# Editing an antibody Fv against 50S ribosomal protein L6

The target is 50S ribosomal protein L6, with the sequence: MVIGVTEGFTKKLQLVGVGYRAAVKGNVINLSLGFSHPVDHQLPAGITAECPTQTEIVLKGADKQVIGQVAADLRAYRRPEPYKGKGVRYADEVVRTKEAKKK

The starting Fv, numbered sequentially along each chain, is: VH: QVQLVQSGAEVKKPGASVKVSCKASGYTFTDHWLHWVRQAPGQGLEWMGYIIPLAGITKYHQNFKDRVTMTRDTSISTAYMELSRLRSDDTAVYYCARASLDEDRGMVMEYWGQGTTVTVSS VL: DIVMSQSPSSLSASVGDRVTITCKSSQSLYNSNINRNVLAWYQQKPGKSPKLLIYWASTRESGVPDRFSGSGSGTDFTLTISSLQPEDFATYYCQQDYSDYTFGQGTKLEIK

Here is the predicted structure of the unmutated complex.
Amino acid sequence: MVIGVTEGFTKKLQLVGVGYRAAVKGNVINLSLGFSHPVDHQLPAGITAECPTQTEIVLKGADKQVIGQVAADLRAYRRPEPYKGKGVRYADEVVRTKEAKKK
Amino acid sequence: QVQLVQSGAEVKKPGASVKVSCKASGYTFTDHWLHWVRQAPGQGLEWMGYIIPLAGITKYHQNFKDRVTMTRDTSISTAYMELSRLRSDDTAVYYCARASLDEDRGMVMEYWGQGTTVTVSS
Amino acid sequence: DIVMSQSPSSLSASVGDRVTITCKSSQSLYNSNINRNVLAWYQQKPGKSPKLLIYWASTRESGVPDRFSGSGSGTDFTLTISSLQPEDFATYYCQQDYSDYTFGQGTKLEIK
């Protein structure tokens, strides 16, 4: 996979919520998501992560499907709630309901 | 009303495997974490691990990590715990329990299944 | 693992008595990020699954009678039953979820 090796793929996530934060230690992502304790997520081989801020996670790797799955797994720890978007979301995800009109 | 209904009692020989099921009803299965906890006869409670059904993410206690597999089938709202290479000291009642995700309550085990007795004897 | 030690291992008491059960953890259970002591108490009657009584060390679960109360912080916690009733015959477990999940060994309460 020449493209995957040379260009790489990225996927970004955001944490929304008071006190929510992420940090990377080697191949483990530590998530503070308002639980009784943080959760540690083990990254699969070939995937790296960084946190440009405490509320942002950037995943990088050569395999787009694996990156997508890791991103989905991270989001699954706390899905965004529908009103304020509190939770773990994809950076390009629209989570707020803006449906102002209900009959 | 939240219910966790577990599979029936099992009798196994050393070296075999057992797979216990936990069928959830009364809530959206993928909205909560499920724990597995066991209790040997006359003993206390021992946490084995959890599964996050939405993505199938698991965490196992170190003592079981080599022998336990937790899975789920979201289409039938059912979680499974499989313990392999059984020993006589694995004789216990095995419980599934639903954890709260409410920030105001923490990750307490708020609803429990009825328990599944697994007996391992030669 | 965080070790949870309960005391006493068992006790006998009469209806109407005040009963106190203690739980000690091998390290502090105070989580400064949420400002809570992450300690819960469960009741287990013979042949039944555990039932949540108290969380955050002192908050009663909905439907739990007022006679049950929890207190303590850091490493030392107490469950108190202020006026023992016949239906309180059970084993009581403390449980931490500060780092993984560990239960105390249990305290068996027998009614005289």
């Amino acid at each position: 996979m020449v493209i995957g090796v040379t260009e790489g793929f990225t996927k970004k996530l955001q944490l929304v919520g008071v006190g929510y934060r992420a940090a990377v230690k080697g191949n483990v992502i530590n998530l503070s998501l308002g639980f009784s304790h943080p959760v540690d997520h083990q990254l699969p081989a070939g995937i790296t992560a960084e946190c440009p801020t405490q509320t942002e996670i950037v995943l990088k790797g050569a395999d787009k499907q694996v990156i997508g799955q890791v991103a989905a797994d991270l989001r699954a720890y706390r899905r965004p709630e529908p009103y304020k978007g509190k939770g773990v979301r994809y950076a390009d995800e629209v989570v707020r309901t803006k449906e102002a009109k209900k009959k | 009303q939240v219910q966790l209904v577990q599979s029936g009692a099992e009798v196994k020989k050393p070296g075999a495997s057992v797979k216990v099921s936990c069928k959830a009803s009364g809530y959206t299965f993928t909205d909560h974490w499920l724990h597995w906890v066991r209790q040997a006869p006359g003993q206390g409670l021992e946490w084995m691990g959890y599964i996050i059904p939405l993505a199938g993410i698991t965490k196992y206690h170190q003592n079981f990590k080599d022998r336990v597999t937790m899975t789920r089938d979201t289409s039938i709202s059912t979680a499974y715990m499989e313990l392999s290479r059984l020993r006589s000291d694995d004789t216990a009642v095995y419980y599934c329990a639903r954890a709260s995700l409410d920030e105001d309550r923490g990750m307490v085990m708020e609803y429990w299944g009825q328990g599944t007795t697994v007996t391992v004897s030669s | 693992d965080i070790v949870m030690s309960q005391s006493p291992s068992s006790l006998s008491a009469s209806v109407g008595d005040r009963v106190t059960i203690t739980c000690k953890s091998s390290q502090s259970l105070y989580n400064s990020n949420i400002n809570r002591n992450v300690l819960a108490w469960y009741q287990q009657k013979p042949g039944k699954s555990p039932k949540l009584l108290i969380y955050w060390a002192s908050t009663r679960e909905s439907g739990v009678p007022d006679r049950f109360s929890g207190s303590g912080s850091g490493t030392d916690f107490t469950l108190t039953i202020s006026s023992l009733q016949p239906e309180d015959f059970a084993t009581y477990y403390c449980q931490q979820d500060y780092s993984d999940y560990t239960f105390g060994q249990g305290t068996k309460l027998e009614i005289k």

All structures and statements about binding are computed predictions, not measurements.

## Round 1

Changing VH alanine 55 to arginine and VH isoleucine 57 to lysine is strongly disfavored by the calculation. Both original CDR-H2 residues rest against target Asp73, and VH Ile57 also meets target Tyr77. Positive charges might seem suited to an aspartate, but the variant has no reliable pose. Long, charged side chains may fit poorly against this helix.

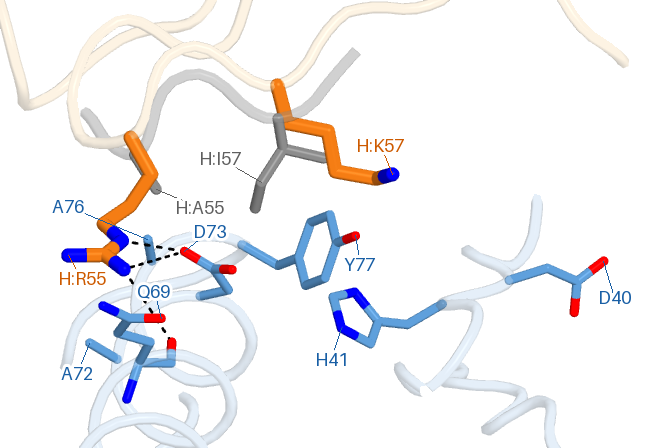
VH alanine 55 to arginine and isoleucine 57 to lysine near target Asp73 and Tyr77, with old side chains gray, new ones orange and target residues blue. In every panel, a dashed line is a polar contact in that particular model; a bond that most other predictions lack is treated as absent in the text.

## Round 2

With VH aspartate 31 to leucine, isoleucine 52 to valine and alanine 55 to valine, predicted binding is greatly reduced. In the running best, VH Asp31 forms a salt bridge with target Arg79, while VH Ile52 and Ala55 touch target Tyr77 and Asp73, respectively. The variant cannot be placed with confidence, so the lost charge and the altered packing cannot be separated as causes.

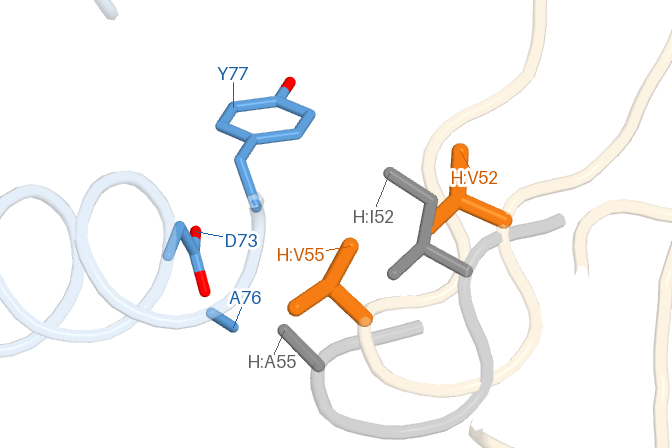
VH alanine 55 to valine and isoleucine 52 to valine beside target Asp73, Ala76 and Tyr77.

## Round 3

Together, VH threonine 30 to serine, isoleucine 52 to methionine and leucine 54 to histidine are predicted to be very harmful. Beforehand, VH Thr30 grazes target Arg79, VH Ile52 meets target Tyr77, and VH Leu54 lies across target Ala76 and Arg79. A polar histidine may replace that leucine poorly, but no dependable model of the new contacts emerges.

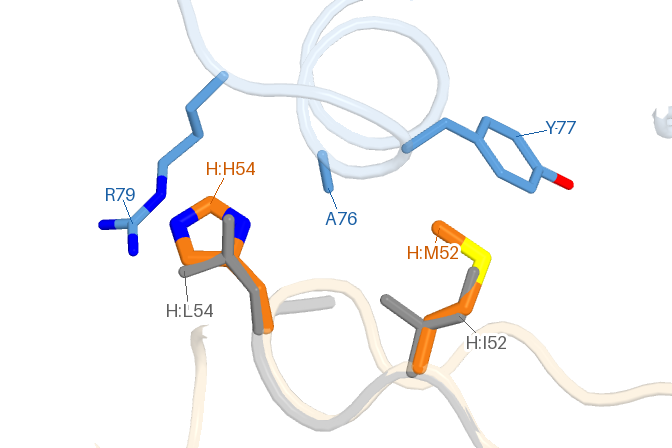
VH leucine 54 to histidine and isoleucine 52 to methionine, overlaid on the earlier pose near target Ala76, Tyr77 and Arg79.

## Round 4

The pairing of VH isoleucine 57 to glutamate with VL valine 38 to threonine is heavily disfavored by the calculation. VH Ile57 contacts target Asp73 and Tyr77, and VL Val38 contacts target Ser36. Both edits add polarity, and glutamate could be repelled by the nearby aspartate, although the variant's placement is too uncertain to confirm this.

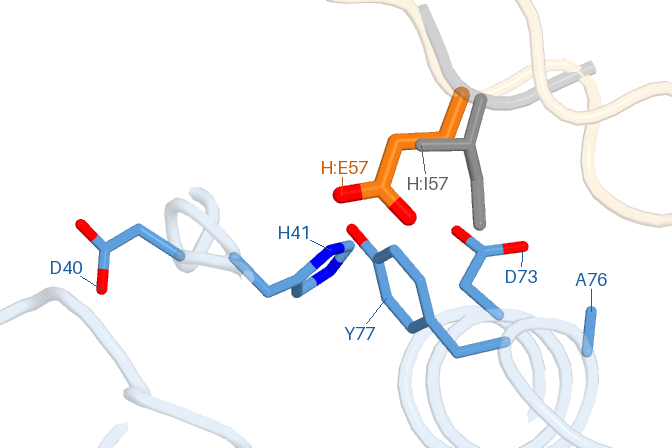
VH isoleucine 57 to glutamate, superimposed on the earlier pose beside target Asp73 and Tyr77.

## Round 5

After VH aspartate 31 to tyrosine and VL aspartate 97 to leucine, predicted binding is improved, and both edits enter the running best. In CDR-H1, the salt bridge to target Arg79 gives way to tyrosine packing against target Arg79 and Pro82, whose side chains offer surfaces suited to an aromatic ring. In CDR-L3, the aspartate's contacts with target Ser36 and His37 shrink to a backbone hydrogen bond with the serine.

Elsewhere, VH Trp33 gains a hydrogen bond to the backbone of target Tyr77, VH Ile52 reaches target Ala76, and VL Ile34 meets target Ser36. These gains plausibly help offset the lost packing of VH Leu101 against target Phe35 and the lost backbone hydrogen bond from VH Met107 to target Ser36. Neither edit can be credited alone.

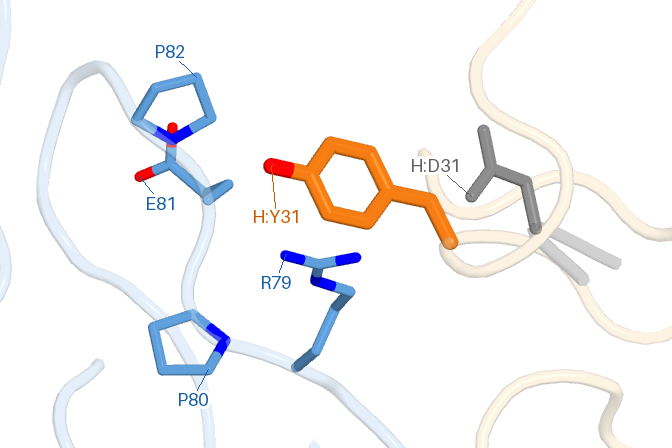
VH aspartate 31 to tyrosine beside target Arg79 and Pro82.

## Round 6

Combining VH leucine 54 to isoleucine with VL leucine 97 to glycine sharply reduces predicted binding. VH Leu54 leans on target Ala76 and Arg79, and VL Leu97 makes a backbone hydrogen bond to target Ser36. No trustworthy pose results. Isoleucine's branching may disturb the packing, or glycine may loosen the loop that presents the hydrogen bond.

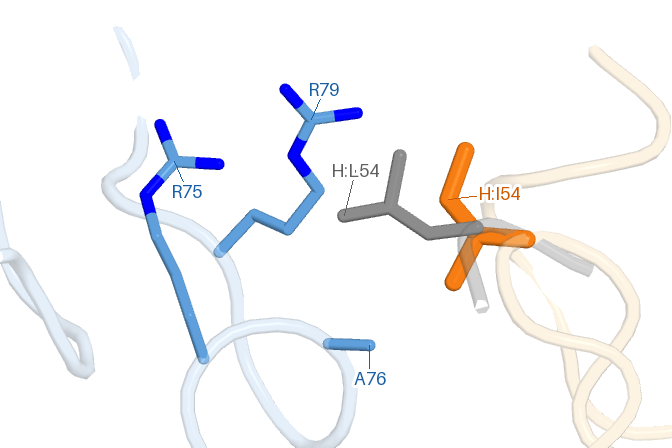
VH leucine 54 to isoleucine near target Arg75, Ala76 and Arg79.

## Round 7

VH isoleucine 52 to valine, accompanied by VH leucine 101 to proline, is predicted to be severely harmful. VH Ile52 sits against target Ala76 and Tyr77, while VH Leu101 in CDR-H3 forms a backbone hydrogen bond with target Arg78. Proline restricts the backbone and lacks an amide hydrogen, which could disrupt that bond, but the new contacts remain unresolved.

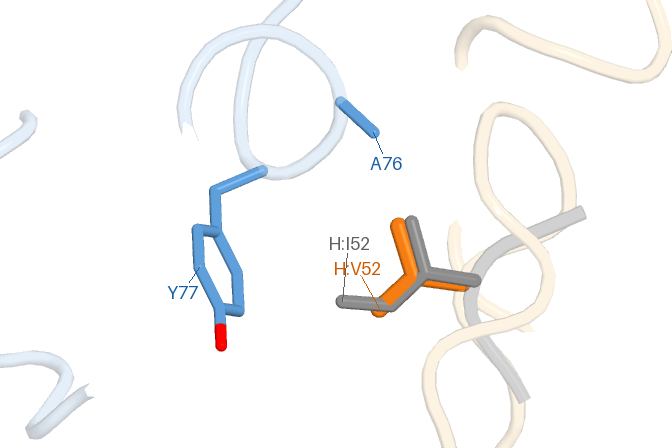
VH isoleucine 52 to valine, placed on the earlier pose next to target Ala76 and Tyr77.

## Round 8

The edits VH tryptophan 33 to lysine and VH glutamate 103 to glutamine are strongly disfavored by the calculation. The tryptophan spans target Phe35, Val39 and Tyr77. The glutamate hydrogen-bonds to target Tyr20 and forms a salt bridge with target Lys86. Removing both a broad aromatic surface and a complementary charge may explain why no convincing complex is found.

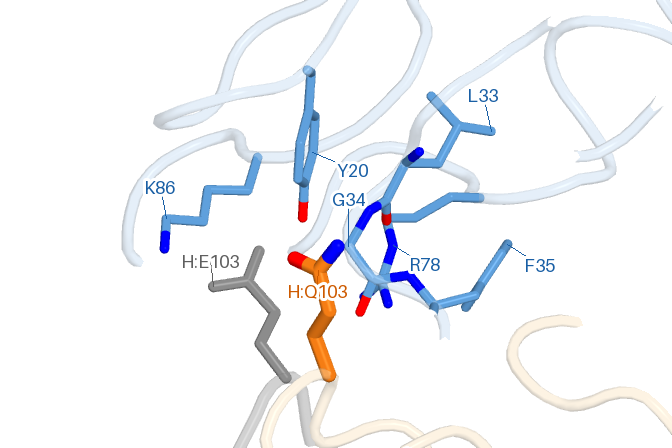
VH glutamate 103 to glutamine, overlaid on the earlier pose among target Tyr20, Arg78 and Lys86.

## Round 9

With VH leucine 54 to tyrosine and VL tyrosine 101 to serine, predicted binding falls steeply. The leucine contacts target Ala76 and Arg79, and VL Tyr101 both rests on and hydrogen-bonds to target His37. Serine keeps a hydroxyl but probably lacks the reach, while the new VH ring may crowd the helix. The pose is too uncertain to decide.

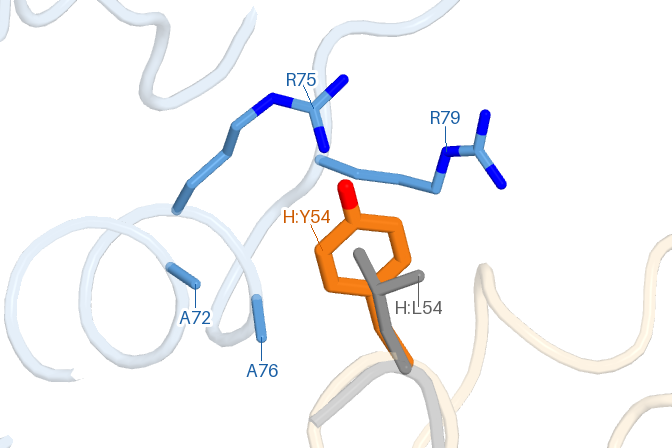
VH leucine 54 to tyrosine, superimposed on the earlier pose near target Ala76 and Arg79.

## Round 10

Changing VH tryptophan 33 to tyrosine and VH isoleucine 52 to leucine is predicted to be very harmful. Both original residues press against target Tyr77, and the tryptophan also hydrogen-bonds to its backbone. Each edit preserves chemical class, yet the variant has no secure placement, suggesting that side-chain shape matters at one or both positions.

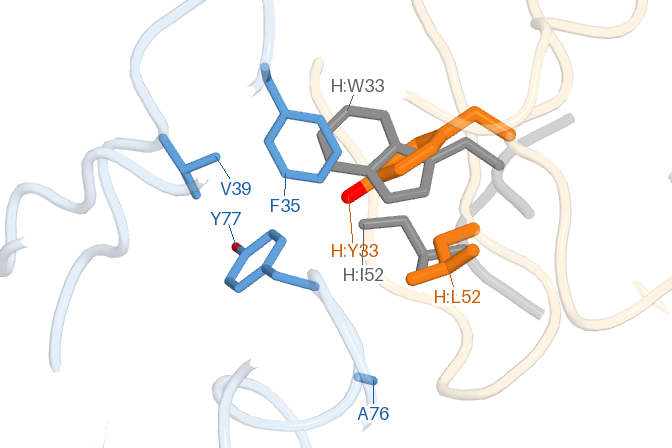
VH tryptophan 33 to tyrosine and isoleucine 52 to leucine beside target Phe35, Val39, Ala76 and Tyr77.

## Round 11

The combination of VH isoleucine 57 to alanine, VL valine 38 to tryptophan and VL tyrosine 101 to leucine is heavily disfavored by the calculation. It shortens a side chain touching target Asp73 and Tyr77, adds bulk beside target Ser36, and removes a hydrogen-bond partner of target His37. Any of these could contribute, and no credible pose distinguishes them.

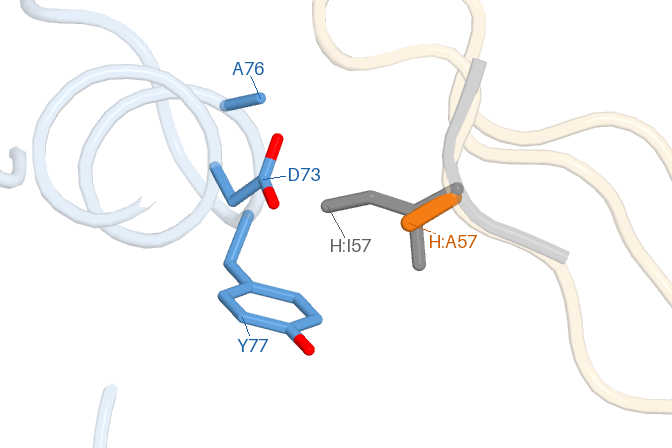
VH isoleucine 57 to alanine, mapped onto the earlier pose near target Asp73 and Tyr77.

## Round 12

Following VH threonine 30 to isoleucine, VH tyrosine 31 to methionine and VL leucine 97 to isoleucine, predicted binding is reduced. VH Thr30 hydrogen-bonds to target Arg79 in the running best, whereas isoleucine, lacking a hydroxyl, only brushes it. VH Met31 retains contact with target Arg79 but misses target Pro82, and VL Ile97 keeps the backbone bond to target Ser36. VH Trp33 also loses its hydrogen bond to target Tyr77, and VH Ile52 its contact with target Ala76. The pattern suggests a poorer fit around CDR-H1.

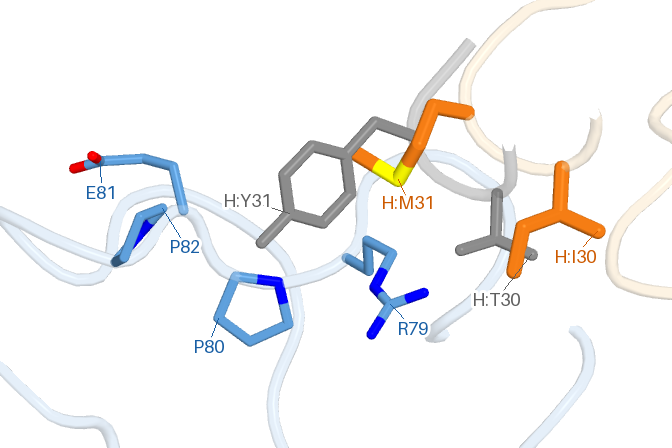
VH tyrosine 31 to methionine and threonine 30 to isoleucine beside target Arg79 and Pro82.

## Round 13

VH tyrosine 31 to aspartate, isoleucine 57 to phenylalanine and glutamate 103 to glycine together greatly reduce predicted binding. The edits remove the ring lying on target Arg79 and Pro82, enlarge the residue facing target Asp73 and Tyr77, and delete the carboxylate engaging target Tyr20 and Lys86. Without a reliable complex, their individual costs are unknown.

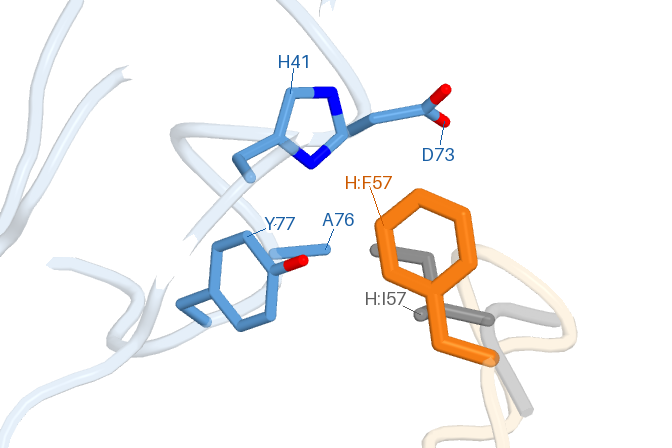
VH isoleucine 57 to phenylalanine near target His41, Asp73 and Tyr77.

## Round 14

The pairing of VH leucine 101 to methionine with VH glutamate 103 to aspartate is favored by the calculation, and both CDR-H3 edits are carried forward. VH Met101 keeps the backbone hydrogen bond to target Arg78 and adds packing against target Phe35 and Arg78, perhaps because its unbranched chain adapts readily. VH Asp103 gives up contact with target Gly34 but keeps the bonds to target Tyr20 and Lys86 and gains a salt bridge with target Arg78. The shorter acid appears well placed for both basic residues, though neither edit is tested alone.

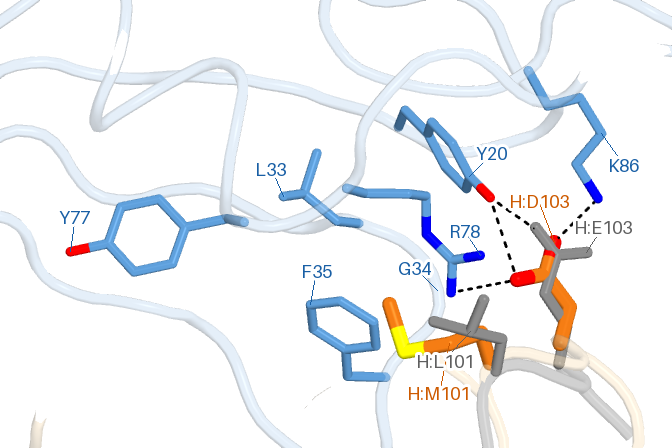
VH glutamate 103 to aspartate and leucine 101 to methionine among target Tyr20, Phe35, Arg78 and Lys86.

## Round 15

Introducing VH aspartate 103 to serine and VL leucine 97 to histidine is predicted to be highly harmful. VH Ser103 touches target Gly34 but makes none of the aspartate's bonds to target Tyr20, Arg78 and Lys86. VL His97 merely skims target Ser36 and His37, without the earlier backbone hydrogen bond, and VH Met101 stops packing against target Arg78. The lost charge pairing is a likely contributor.

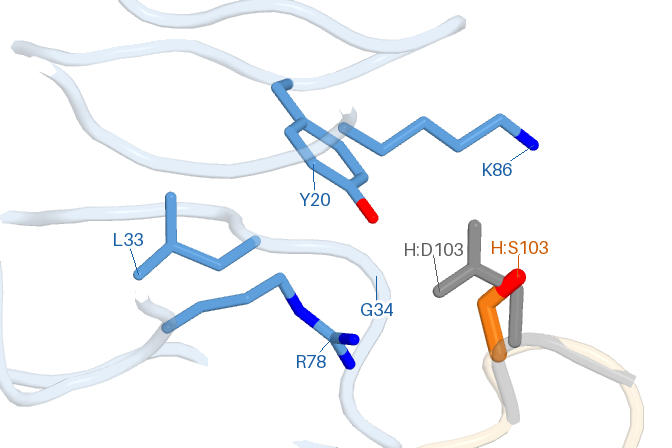
VH aspartate 103 to serine near target Tyr20, Gly34, Arg78 and Lys86.

## Round 16

With VH leucine 54 to tryptophan and VL serine 99 to tryptophan, predicted binding is much reduced. VH Trp54 meets target Ala76 and Arg79 as leucine does, and neither residue at VL position 99 engages the target consistently. However, VH Trp33 loses packing against target Val39 and Tyr77, and VH Ile52 against target Ala76. The added bulk may displace these other contacts.

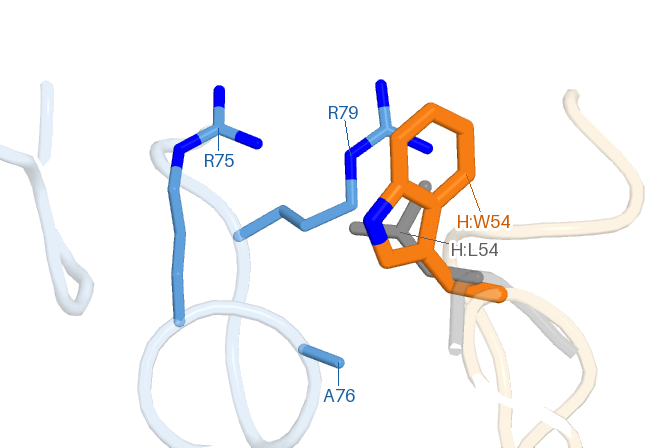
VH leucine 54 to tryptophan beside target Arg75, Ala76 and Arg79.

## Round 17

The set of VH tyrosine 31 to histidine, VL asparagine 31 to aspartate and VL tyrosine 101 to phenylalanine is strongly disfavored by the calculation. VH Tyr31 covers target Arg79 and Pro82, VL Asn31 hydrogen-bonds to the backbone of target Ser36, and VL Tyr101 hydrogen-bonds to target His37. Both VL edits remove a side-chain hydrogen-bond donor, a possible cost that the poorly defined pose cannot confirm.

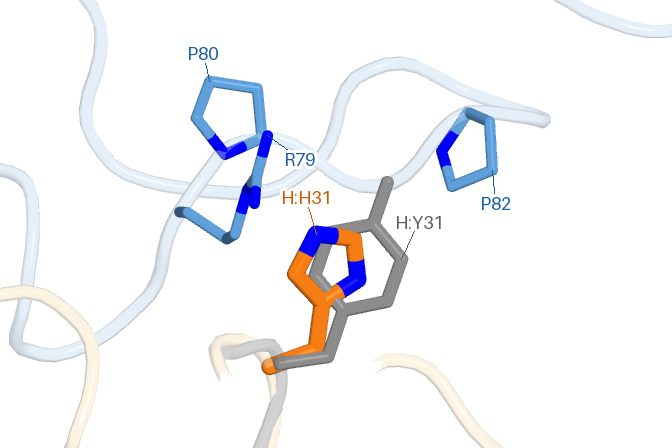
VH tyrosine 31 to histidine, overlaid on the earlier pose near target Arg79 and Pro82.

## Round 18

Together, VH isoleucine 52 to valine, VL isoleucine 34 to histidine and VL valine 38 to alanine are predicted to be helpful, and all three join the running best. VH Val52 preserves packing against target Ala76 and Tyr77, and VH Ala55 regains contact with target Asp73. In CDR-L1, VL His34 trades contact with target Ser36 for packing against target Gly34 and hydrogen bonds to the backbone of target Gly34 and Phe35. VL Ala38 scarcely reaches target Ser36, where valine makes firm contact.

The new hydrogen bonds may underlie the gain, although no edit is isolated. VH Val52 also appears in rounds 2 and 7, so those losses probably reflect its companion edits or the surrounding sequence.

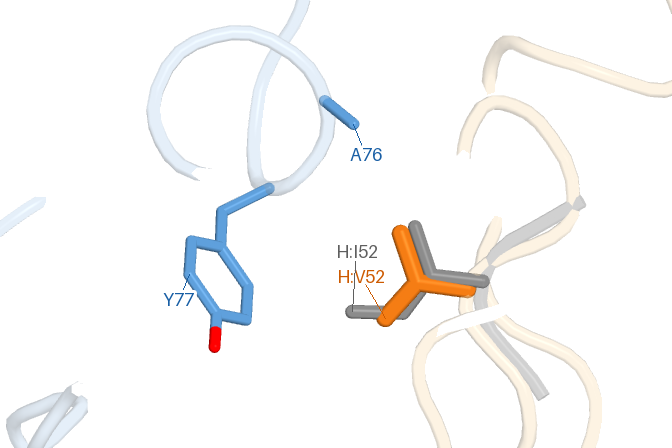
VH isoleucine 52 to valine beside target Ala76 and Tyr77.

## The resulting design and the target's preferences

The best design overall comes from round 18 and also carries the edits of rounds 5 and 14. Its predicted binding is greatly improved over the start, and its interface is modeled with confidence.

Its sequence is: VH: QVQLVQSGAEVKKPGASVKVSCKASGYTFTYHWLHWVRQAPGQGLEWMGYIVPLAGITKYHQNFKDRVTMTRDTSISTAYMELSRLRSDDTAVYYCARASMDDDRGMVMEYWGQGTTVTVSS VL: DIVMSQSPSSLSASVGDRVTITCKSSQSLYNSNHNRNALAWYQQKPGKSPKLLIYWASTRESGVPDRFSGSGSGTDFTLTISSLQPEDFATYYCQQLYSDYTFGQGTKLEIK

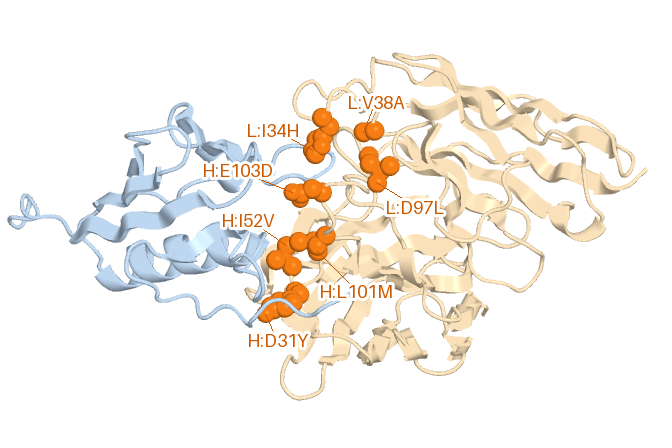
The whole final complex, with the target pale blue, the binder pale orange and side chains that differ from the start as orange spheres.

The predictions favor a nonpolar center around target Phe35 and Tyr77. VH Trp33 spans both, while VH Met101 and Met107 add cover over the phenylalanine. Along the target helix bearing Asp73, Ala76 and Tyr77, they favor small or medium aliphatic side chains, supplied by VH Val52, Leu54, Ala55 and Ile57.

Around this center, the preferred design has a short acid at VH position 103 for target Tyr20, Arg78 and Lys86, and a hydroxyl and an aromatic ring at VH positions 30 and 31 for target Arg79. The target loop from Gly34 to His37 is met by hydrogen bonds from VL Asn31, His34 and Tyr101 and the backbone of VL Leu97, while VL Asn33 bonds to target Arg21.

Because every round combines edits, the cautions are inferences. The predictions argue against charged or bulky side chains facing the helix, proline or glycine at loop positions that make backbone hydrogen bonds, replacement of VH Trp33 or VL Tyr101, and removal of the negative charge at VH position 103.